Tuning a nanobody against Desulfovibrio PilZ

A tryptophan on a β-strand is the landmark of this site on the pilus assembly protein PilZ from Desulfovibrio. Around it lie a methionine, a leucine, small alanines and several charged side chains. The binder is a 126-residue nanobody. All structures and binding effects described here are computed, and none is measured.

Target sequence: MNSFEFSIGGEESARRAFRAQVPGLEVWVAEHDAAYSVKDVSATGLAVQTQGKPFKEGQSVHLDMMISKRLFISQLPCKVVRVLASGVVAFDFLELDRRQEARLDKLVLEVQKRSIAKKRTGLEED

Starting nanobody: EVQLVESGGGLVQAGDSLRLSCTASGRTSSIWSMAWFRQAPGKEREFVSVILLFGGRTDYADSVRGRFSISADSAKNTVYLQMNSLKPEDTAVYYCAVSENPNWRNARILSSYDHWGQGTQVTVSS

Computed backbone of the complex, before any changes:
Amino acid sequence: MNSFEFSIGGEESARRAFRAQVPGLEVWVAEHDAAYSVKDVSATGLAVQTQGKPFKEGQSVHLDMMISKRLFISQLPCKVVRVLASGVVAFDFLELDRRQEARLDKLVLEVQKRSIAKKRTGLEED
Amino acid sequence: EVQLVESGGGLVQAGDSLRLSCTASGRTSSIWSMAWFRQAPGKEREFVSVILLFGGRTDYADSVRGRFSISADSAKNTVYLQMNSLKPEDTAVYYCAVSENPNWRNARILSSYDHWGQGTQVTVSS
């Protein structure tokens, strides 16, 4: 086994930015008068589940992020970077203001801390 | 499962007011909208009013707009319908309903409502 094969598997996983899965995390899109479930979120972007192709790659939108139907972060500026055949849509955040960035980082860090704690017990599933 | 309990119905005279309430219990975290529908004898169930629990947006049937007012206490999972200037044509069984549909454009549509209460009778005599 050479070092390149080791690097592809384990090191790539260890070096990736944490993507948080948060139960009850949704985004409201005012232009659609609708919400979409968030599959994961990181410091740099998020992915949602959709039906009917409501987004196009390259589209800019603002998203209201909600936890349990309560507004958490208002008007996140986003760009659609990928629309998958499964209906999953990936967004990159554009320029966040300081408050948006701080709240987002706190959420991701909190979930990351819980993920580490669950791995220590070895009994929990994500 | 969601359980809905309505109260506040009764017999009143034209011009009187009544206040209906509806409390949701059980798996309430998935509820997007709470609504009132009514059914007069020999008629189909019709939309009266709805409130979006996120943000508090409301809508009304034309026949009640200006006379009825919907409000919510989301901490108690309770919706209220204040019915003023009641008319004999308001006589009906009033049903509370909840929708897990995140699309507001479907908020008036009877088939968008997943759980229903038992109904409360409102009778308005001349």

Residues are numbered sequentially along each chain, without an antibody numbering scheme. At the start, the binder's Trp32 in CDR1 and Leu52 and Phe54 in CDR2 gather around the target's Trp28, while CDR3 runs beside the target's Asp33 to Ala35. Each step makes changes to the incumbent, the best design so far.

Step 1. Following F54W+E100D+A107G, the complex shows impaired predicted binding. The binder's Phe54 rests against the target's Trp28, Met66 and Leu71, a greasy patch suited to an aromatic ring, while Glu100 and Ala107 in CDR3 have no lasting target contacts. The variant cannot be placed confidently on the target, so its contacts cannot tell us which change is responsible. The starting design remains the incumbent.

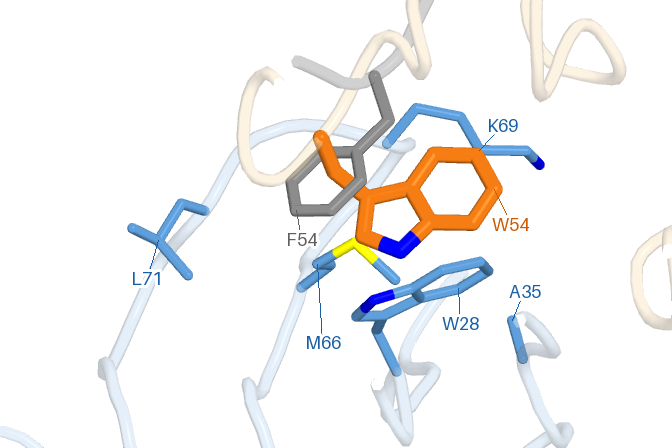
F54W beside the target's Trp28, Met66 and Leu71, with the old side chain gray, the new one orange and target residues blue. Only one of the repeated predictions is pictured each time, with dashes for its possible hydrogen bonds; some don't hold up in repeat predictions, and the text doesn't count them.

Step 2. Should P102L+R105Y be made, recognition of the target is predicted to deteriorate. In CDR3, Pro102 sits against the target's Ala35, and Arg105 leans on the target's His32 while hydrogen-bonding to the backbone of its Glu31. No reliable binding arrangement emerges for the variant. Leucine lacks proline's backbone rigidity and tyrosine lacks arginine's charge, and either loss could matter. Both changes are dropped.

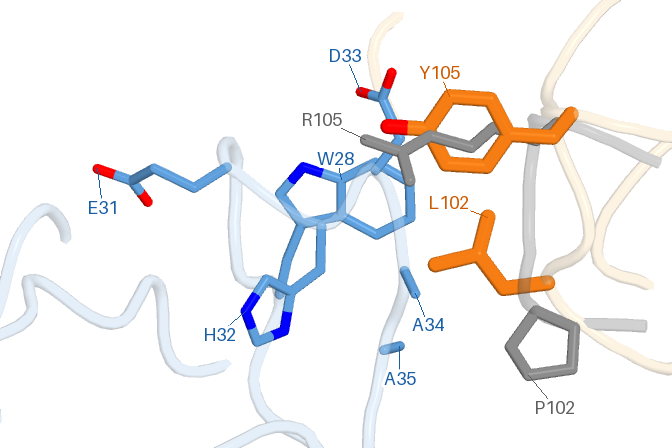
P102L+R105Y laid onto the earlier design's pose, near the target's Glu31, His32 and Ala35.

Step 3. With R57K+R105K, predicted binding comes out stronger than for the incumbent. Lys57 in CDR2 keeps the salt bridge that arginine makes with the target's Asp33. Lys105 gives up arginine's contacts with the target's Glu31 and His32, so these appear dispensable. The contacts do not explain the gain, and neither change can claim it alone. Both are carried forward.

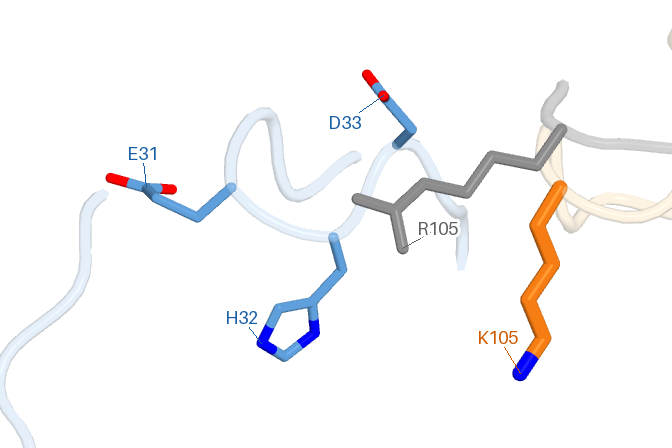
R105K near the target's Glu31, His32 and Asp33.

Step 4. For the F54W+E100D variant, binding is expected to decrease relative to the incumbent. Phe54's packing against the target's Trp28, Met66 and Leu71 again gives way to an uncertain placement. Because Ala107 is untouched here, the loss does not require glycine at that position, but the larger ring and the shorter acid remain confounded. Neither is kept.

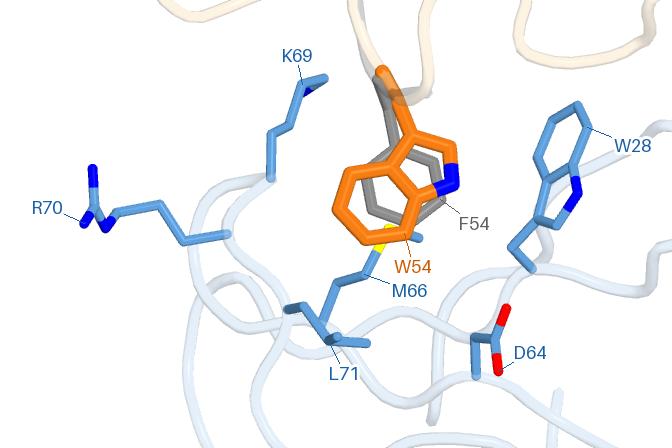
F54W among the target's Trp28, Asp64, Met66 and Leu71.

Step 5. What K57R+K105R+N106L does to predicted binding is weaken it. This undoes step 3 and adds a leucine at a CDR3 position with no steady hold on the target. The model no longer settles on a pose, although Arg57 reaches the target's Asp33 in the starting design. The result agrees with a preference for the lysine pair, but Leu106 may contribute too. The incumbent stands.

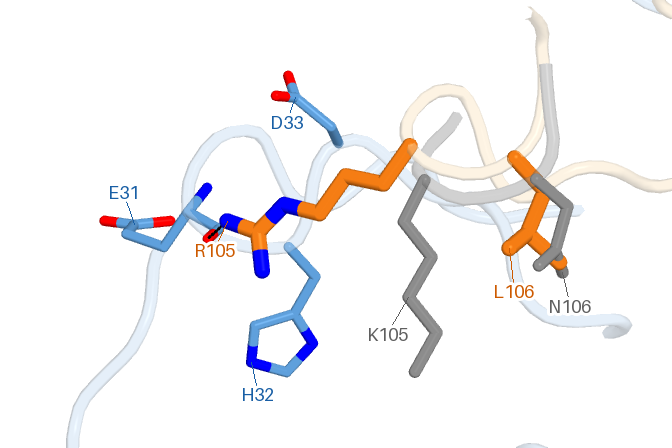
K105R+N106L near the target's Glu31, His32 and Asp33.

Step 6. Once F54W+A107G+I109L is made, the modelled interaction is severely undermined. Of the original residues, only Phe54 holds the target steadily, at the patch around Trp28, and the variant has no dependable pose. Ala107 and Ile109 could still matter by shaping CDR3, since a residue need not touch the target to position those that do. The variant is set aside.

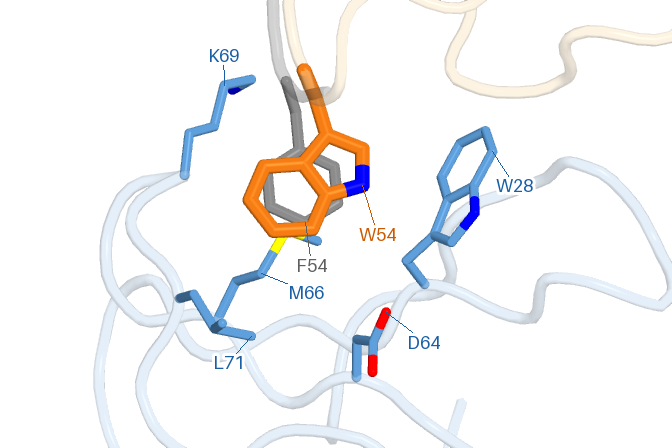
F54W against the target's Trp28, Met66 and Leu71.

Step 7. Following K57R+L110R, the complex shows poorer predicted binding. Lys57 pairs with the target's Asp33, whereas Leu110 in CDR3 makes no consistent contact. Arginine preserves the charge at 57, yet the variant's position on the target is unresolved. Putting a charge in place of the hydrophobic Leu110 might disturb the loop's own packing, though the two effects cannot be separated. The incumbent is unchanged.

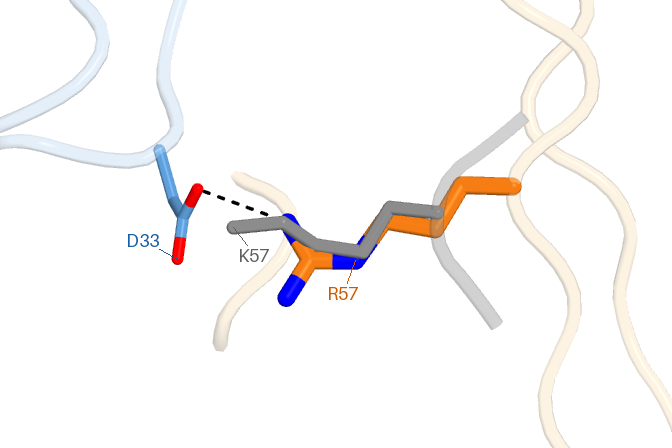
K57R beside the target's Asp33.

Step 8. Should I31L+F54Q+K57I be made, recognition is predicted to deteriorate sharply. The binder's Ile31 only grazes the target's Lys69, but the other changes replace real contacts. Glutamine offers a polar amide to the hydrophobic patch at the target's Trp28, and isoleucine cannot form a salt bridge with its Asp33. Either mismatch could explain why no credible pose is found. None of the changes is retained.

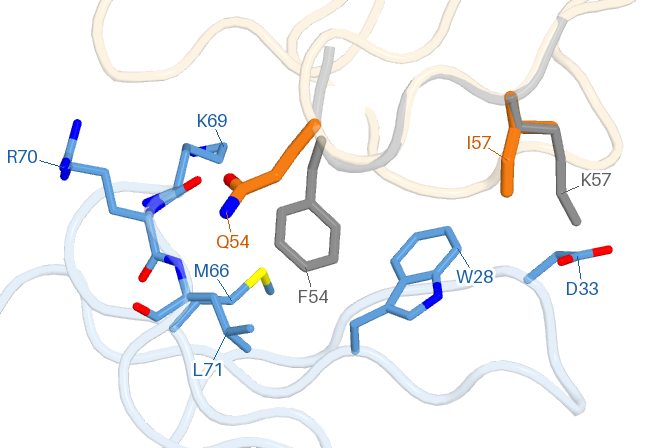
F54Q+K57I laid onto the earlier design's pose, near the target's Trp28, Asp33, Met66 and Leu71.

Step 9. With K57V+W104Y, predicted binding comes out far weaker than for the incumbent. Both original residues engage the target's Asp33, Lys57 through its charge and Trp104 through packing and a hydrogen bond between backbones. Valine removes the charge and tyrosine shrinks the ring, and the variant cannot be docked with confidence. This suggests that Asp33 is an anchor, without showing which partner matters more. Both changes are discarded.

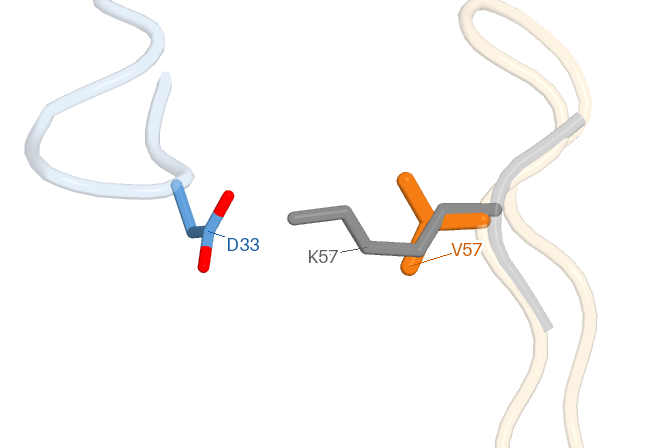
K57V laid onto the earlier design's pose, beside the target's Asp33.

Step 10. For the F54W+G55K variant, binding is expected to increase greatly. Trp54 keeps phenylalanine's contacts with the target's Trp28, Met66 and Leu71 and extends to its Asp64. Lys55, replacing a glycine with no steady contact, just brushes the target's Trp28. Tryptophan at 54 features in the losses of steps 1, 4 and 6, so its value seems to depend on its company. Perhaps lysine reshapes CDR2 to accommodate the larger ring, or its charge suits this acidic surface. The pair joins the incumbent.

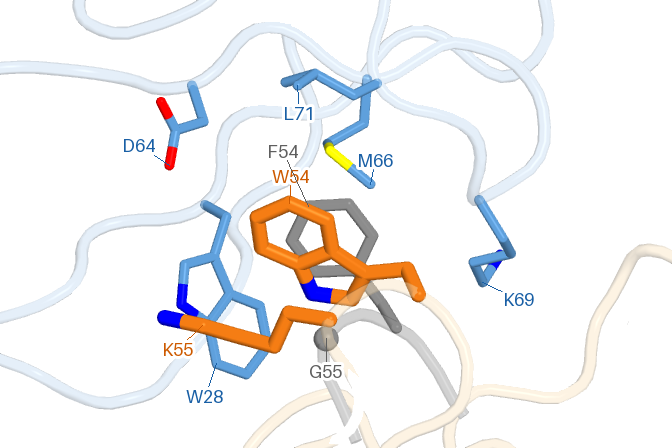
F54W+G55K near the target's Trp28, Asp64, Met66 and Leu71.

Step 11. What S30Q+N103S does to predicted binding is weaken it. Position 30 in CDR1 skims the target's Lys69 whether it is serine or glutamine. In CDR3, Asn103 lies against the target's Ala34, whereas the shorter serine makes only faint contact with Asp33 and Ala34. That thinner packing is a plausible cause, though it is not tested alone. The incumbent holds.

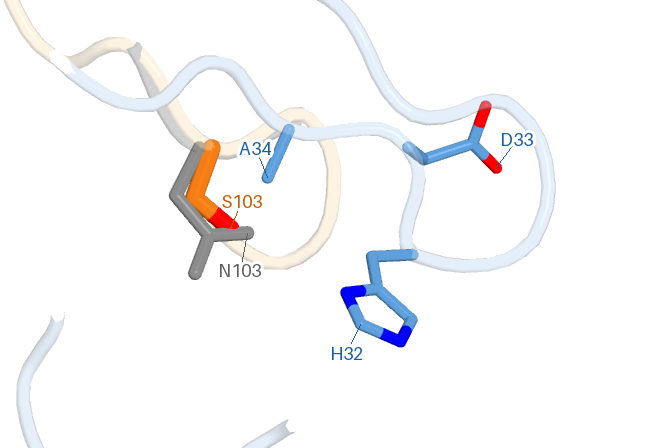
N103S near the target's His32, Asp33 and Ala34.

Step 12. Once S29N+W32F is made, the modelled interaction is badly undermined. The binder's Trp32 spans the target's Glu26, Trp28, Ala35, Met66 and Lys69, but phenylalanine reaches only Ala35 and Lys69. Asn29 gains a backbone hydrogen bond to the target's Lys69, which Ser29 now merely brushes. That bond apparently cannot repay the packing lost with the smaller ring, and the variant is dropped.

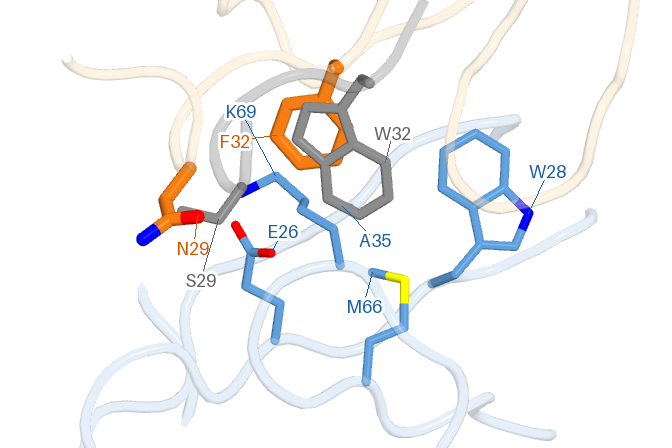
S29N+W32F with the target's Glu26, Trp28, Ala35, Met66 and Lys69.

Step 13. Following S29D+L52G+K57R, the complex shows greatly impaired predicted binding. Ser29 has only glancing contact with the target's Ser68 and Lys69, Leu52 presses on its Trp28, and Lys57 pairs with its Asp33. The variant yields no trustworthy pose. Glycine removes the side chain at 52 and may loosen CDR2, making it a likely culprit, although Arg57 also appears in earlier losses. Nothing is carried forward.

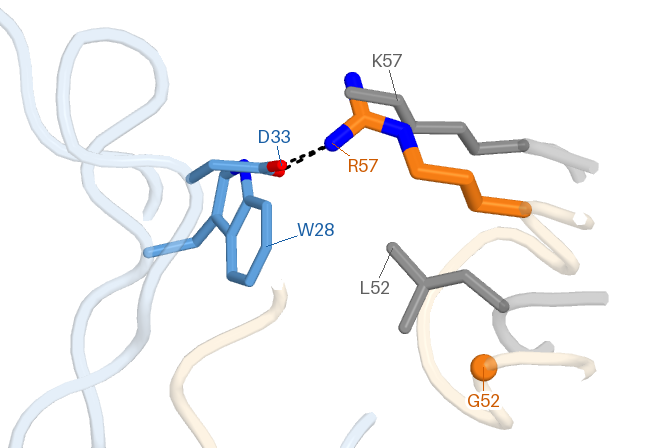
L52G+K57R near the target's Trp28 and Asp33.

Step 14. Should S29D+W54F be made, recognition is predicted to deteriorate. Asp29 gains a backbone hydrogen bond to the target's Lys69. Phe54 still meets the target's Trp28 and Met66 but loses tryptophan's contacts with Asp64 and Leu71. Since Lys55 is present in both designs, this suggests that the larger ring contributes to the gain in step 10, though Asp29 clouds the comparison. The incumbent keeps Ser29 and Trp54.

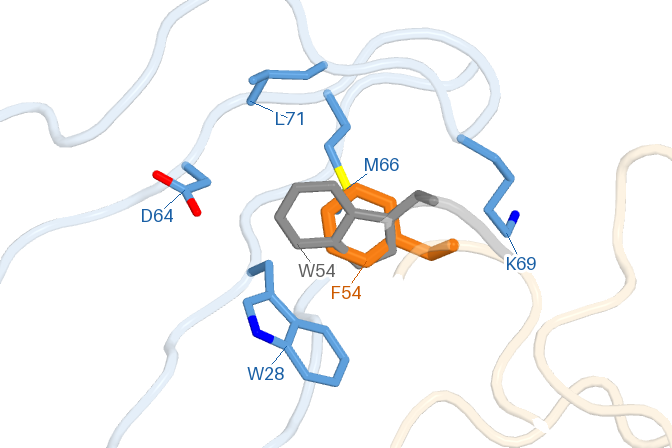
W54F among the target's Trp28, Asp64, Met66 and Leu71.

Step 15. With I31F+E100D+A107G, predicted binding comes out stronger than for the incumbent. Asp100 forms a salt bridge with the target's Lys69 that the longer glutamate does not make, despite coming close to the target's like-charged Glu26. Phe31 grazes Lys69 much as isoleucine does, Gly107 has no steady contact, and Asn103 loses its packing on the target's Ala34. The salt bridge is the clearest candidate for the gain, but Asp100 and Gly107 both occur in earlier losses, so context probably matters. All three changes are kept.

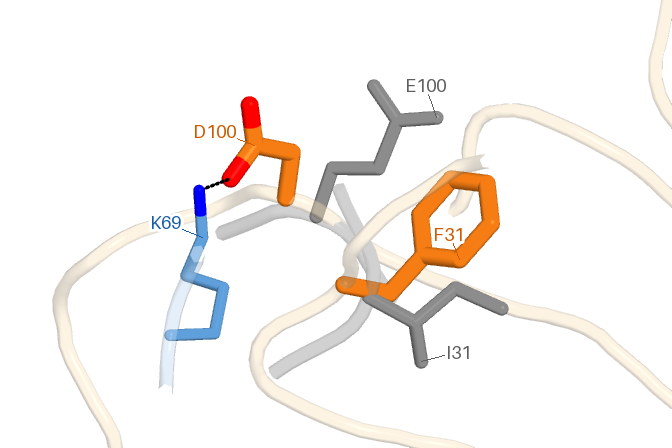
I31F+E100D beside the target's Lys69.

Step 16. For the F31I+D100E+G107L variant, binding is expected to decrease steeply. Glu100 loses the salt bridge to the target's Lys69, Ile31 still skims that lysine, and Leu107 makes no lasting contact. The binder regains Ser29's backbone hydrogen bond to Lys69 and Asn103's packing on the target's Ala34, to no avail. The variant differs from the step 10 design only at 107, so the size of the drop hints that leucine there burdens the loop. The incumbent stays.

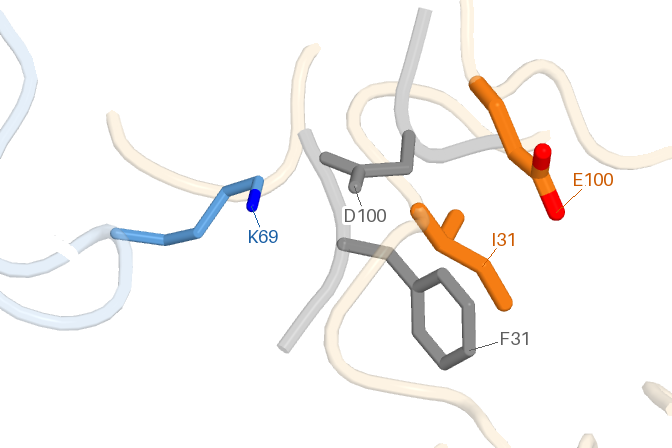
F31I+D100E beside the target's Lys69.

The best design overall is that of step 15, carrying I31F+F54W+G55K+R57K+E100D+R105K+A107G. It is predicted to bind far better than the starting nanobody, and its interface is modelled with confidence.

Final nanobody: EVQLVESGGGLVQAGDSLRLSCTASGRTSSFWSMAWFRQAPGKEREFVSVILLWKGKTDYADSVRGRFSISADSAKNTVYLQMNSLKPEDTAVYYCAVSDNPNWKNGRILSSYDHWGQGTQVTVSS

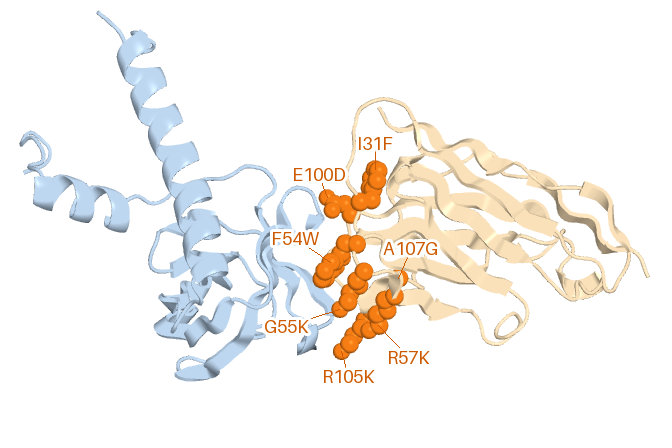
The whole final complex, with the target pale blue, the binder pale orange and the side chains that differ from the start as orange spheres.

The predictions favor a binder that surrounds the target's Trp28 with large hydrophobic side chains. Binder Trp32 and Trp54 cover it and the neighboring Met66, with Lys55 accompanying the latter, and Leu52 adds further packing. Complementary charges flank this core, with binder Lys57 facing the target's Asp33 and the short Asp100 facing its Lys69. In CDR3, Pro102 and Trp104 pack against the target's Ala35 and Asp33 and hydrogen-bond to them backbone to backbone.

The predictions disfavor variants with a smaller ring at binder position 32 or 104, glycine at 52, a polar residue at 54, an uncharged residue at 57, or leucine at 102 or 107. Arginine at 57 can make the salt bridge, but the better designs carry lysine, and a backbone hydrogen bond from position 29 does not appear to make up for lost packing. Every step combines changes, so these preferences are inferences, best applied with the surrounding residues in mind.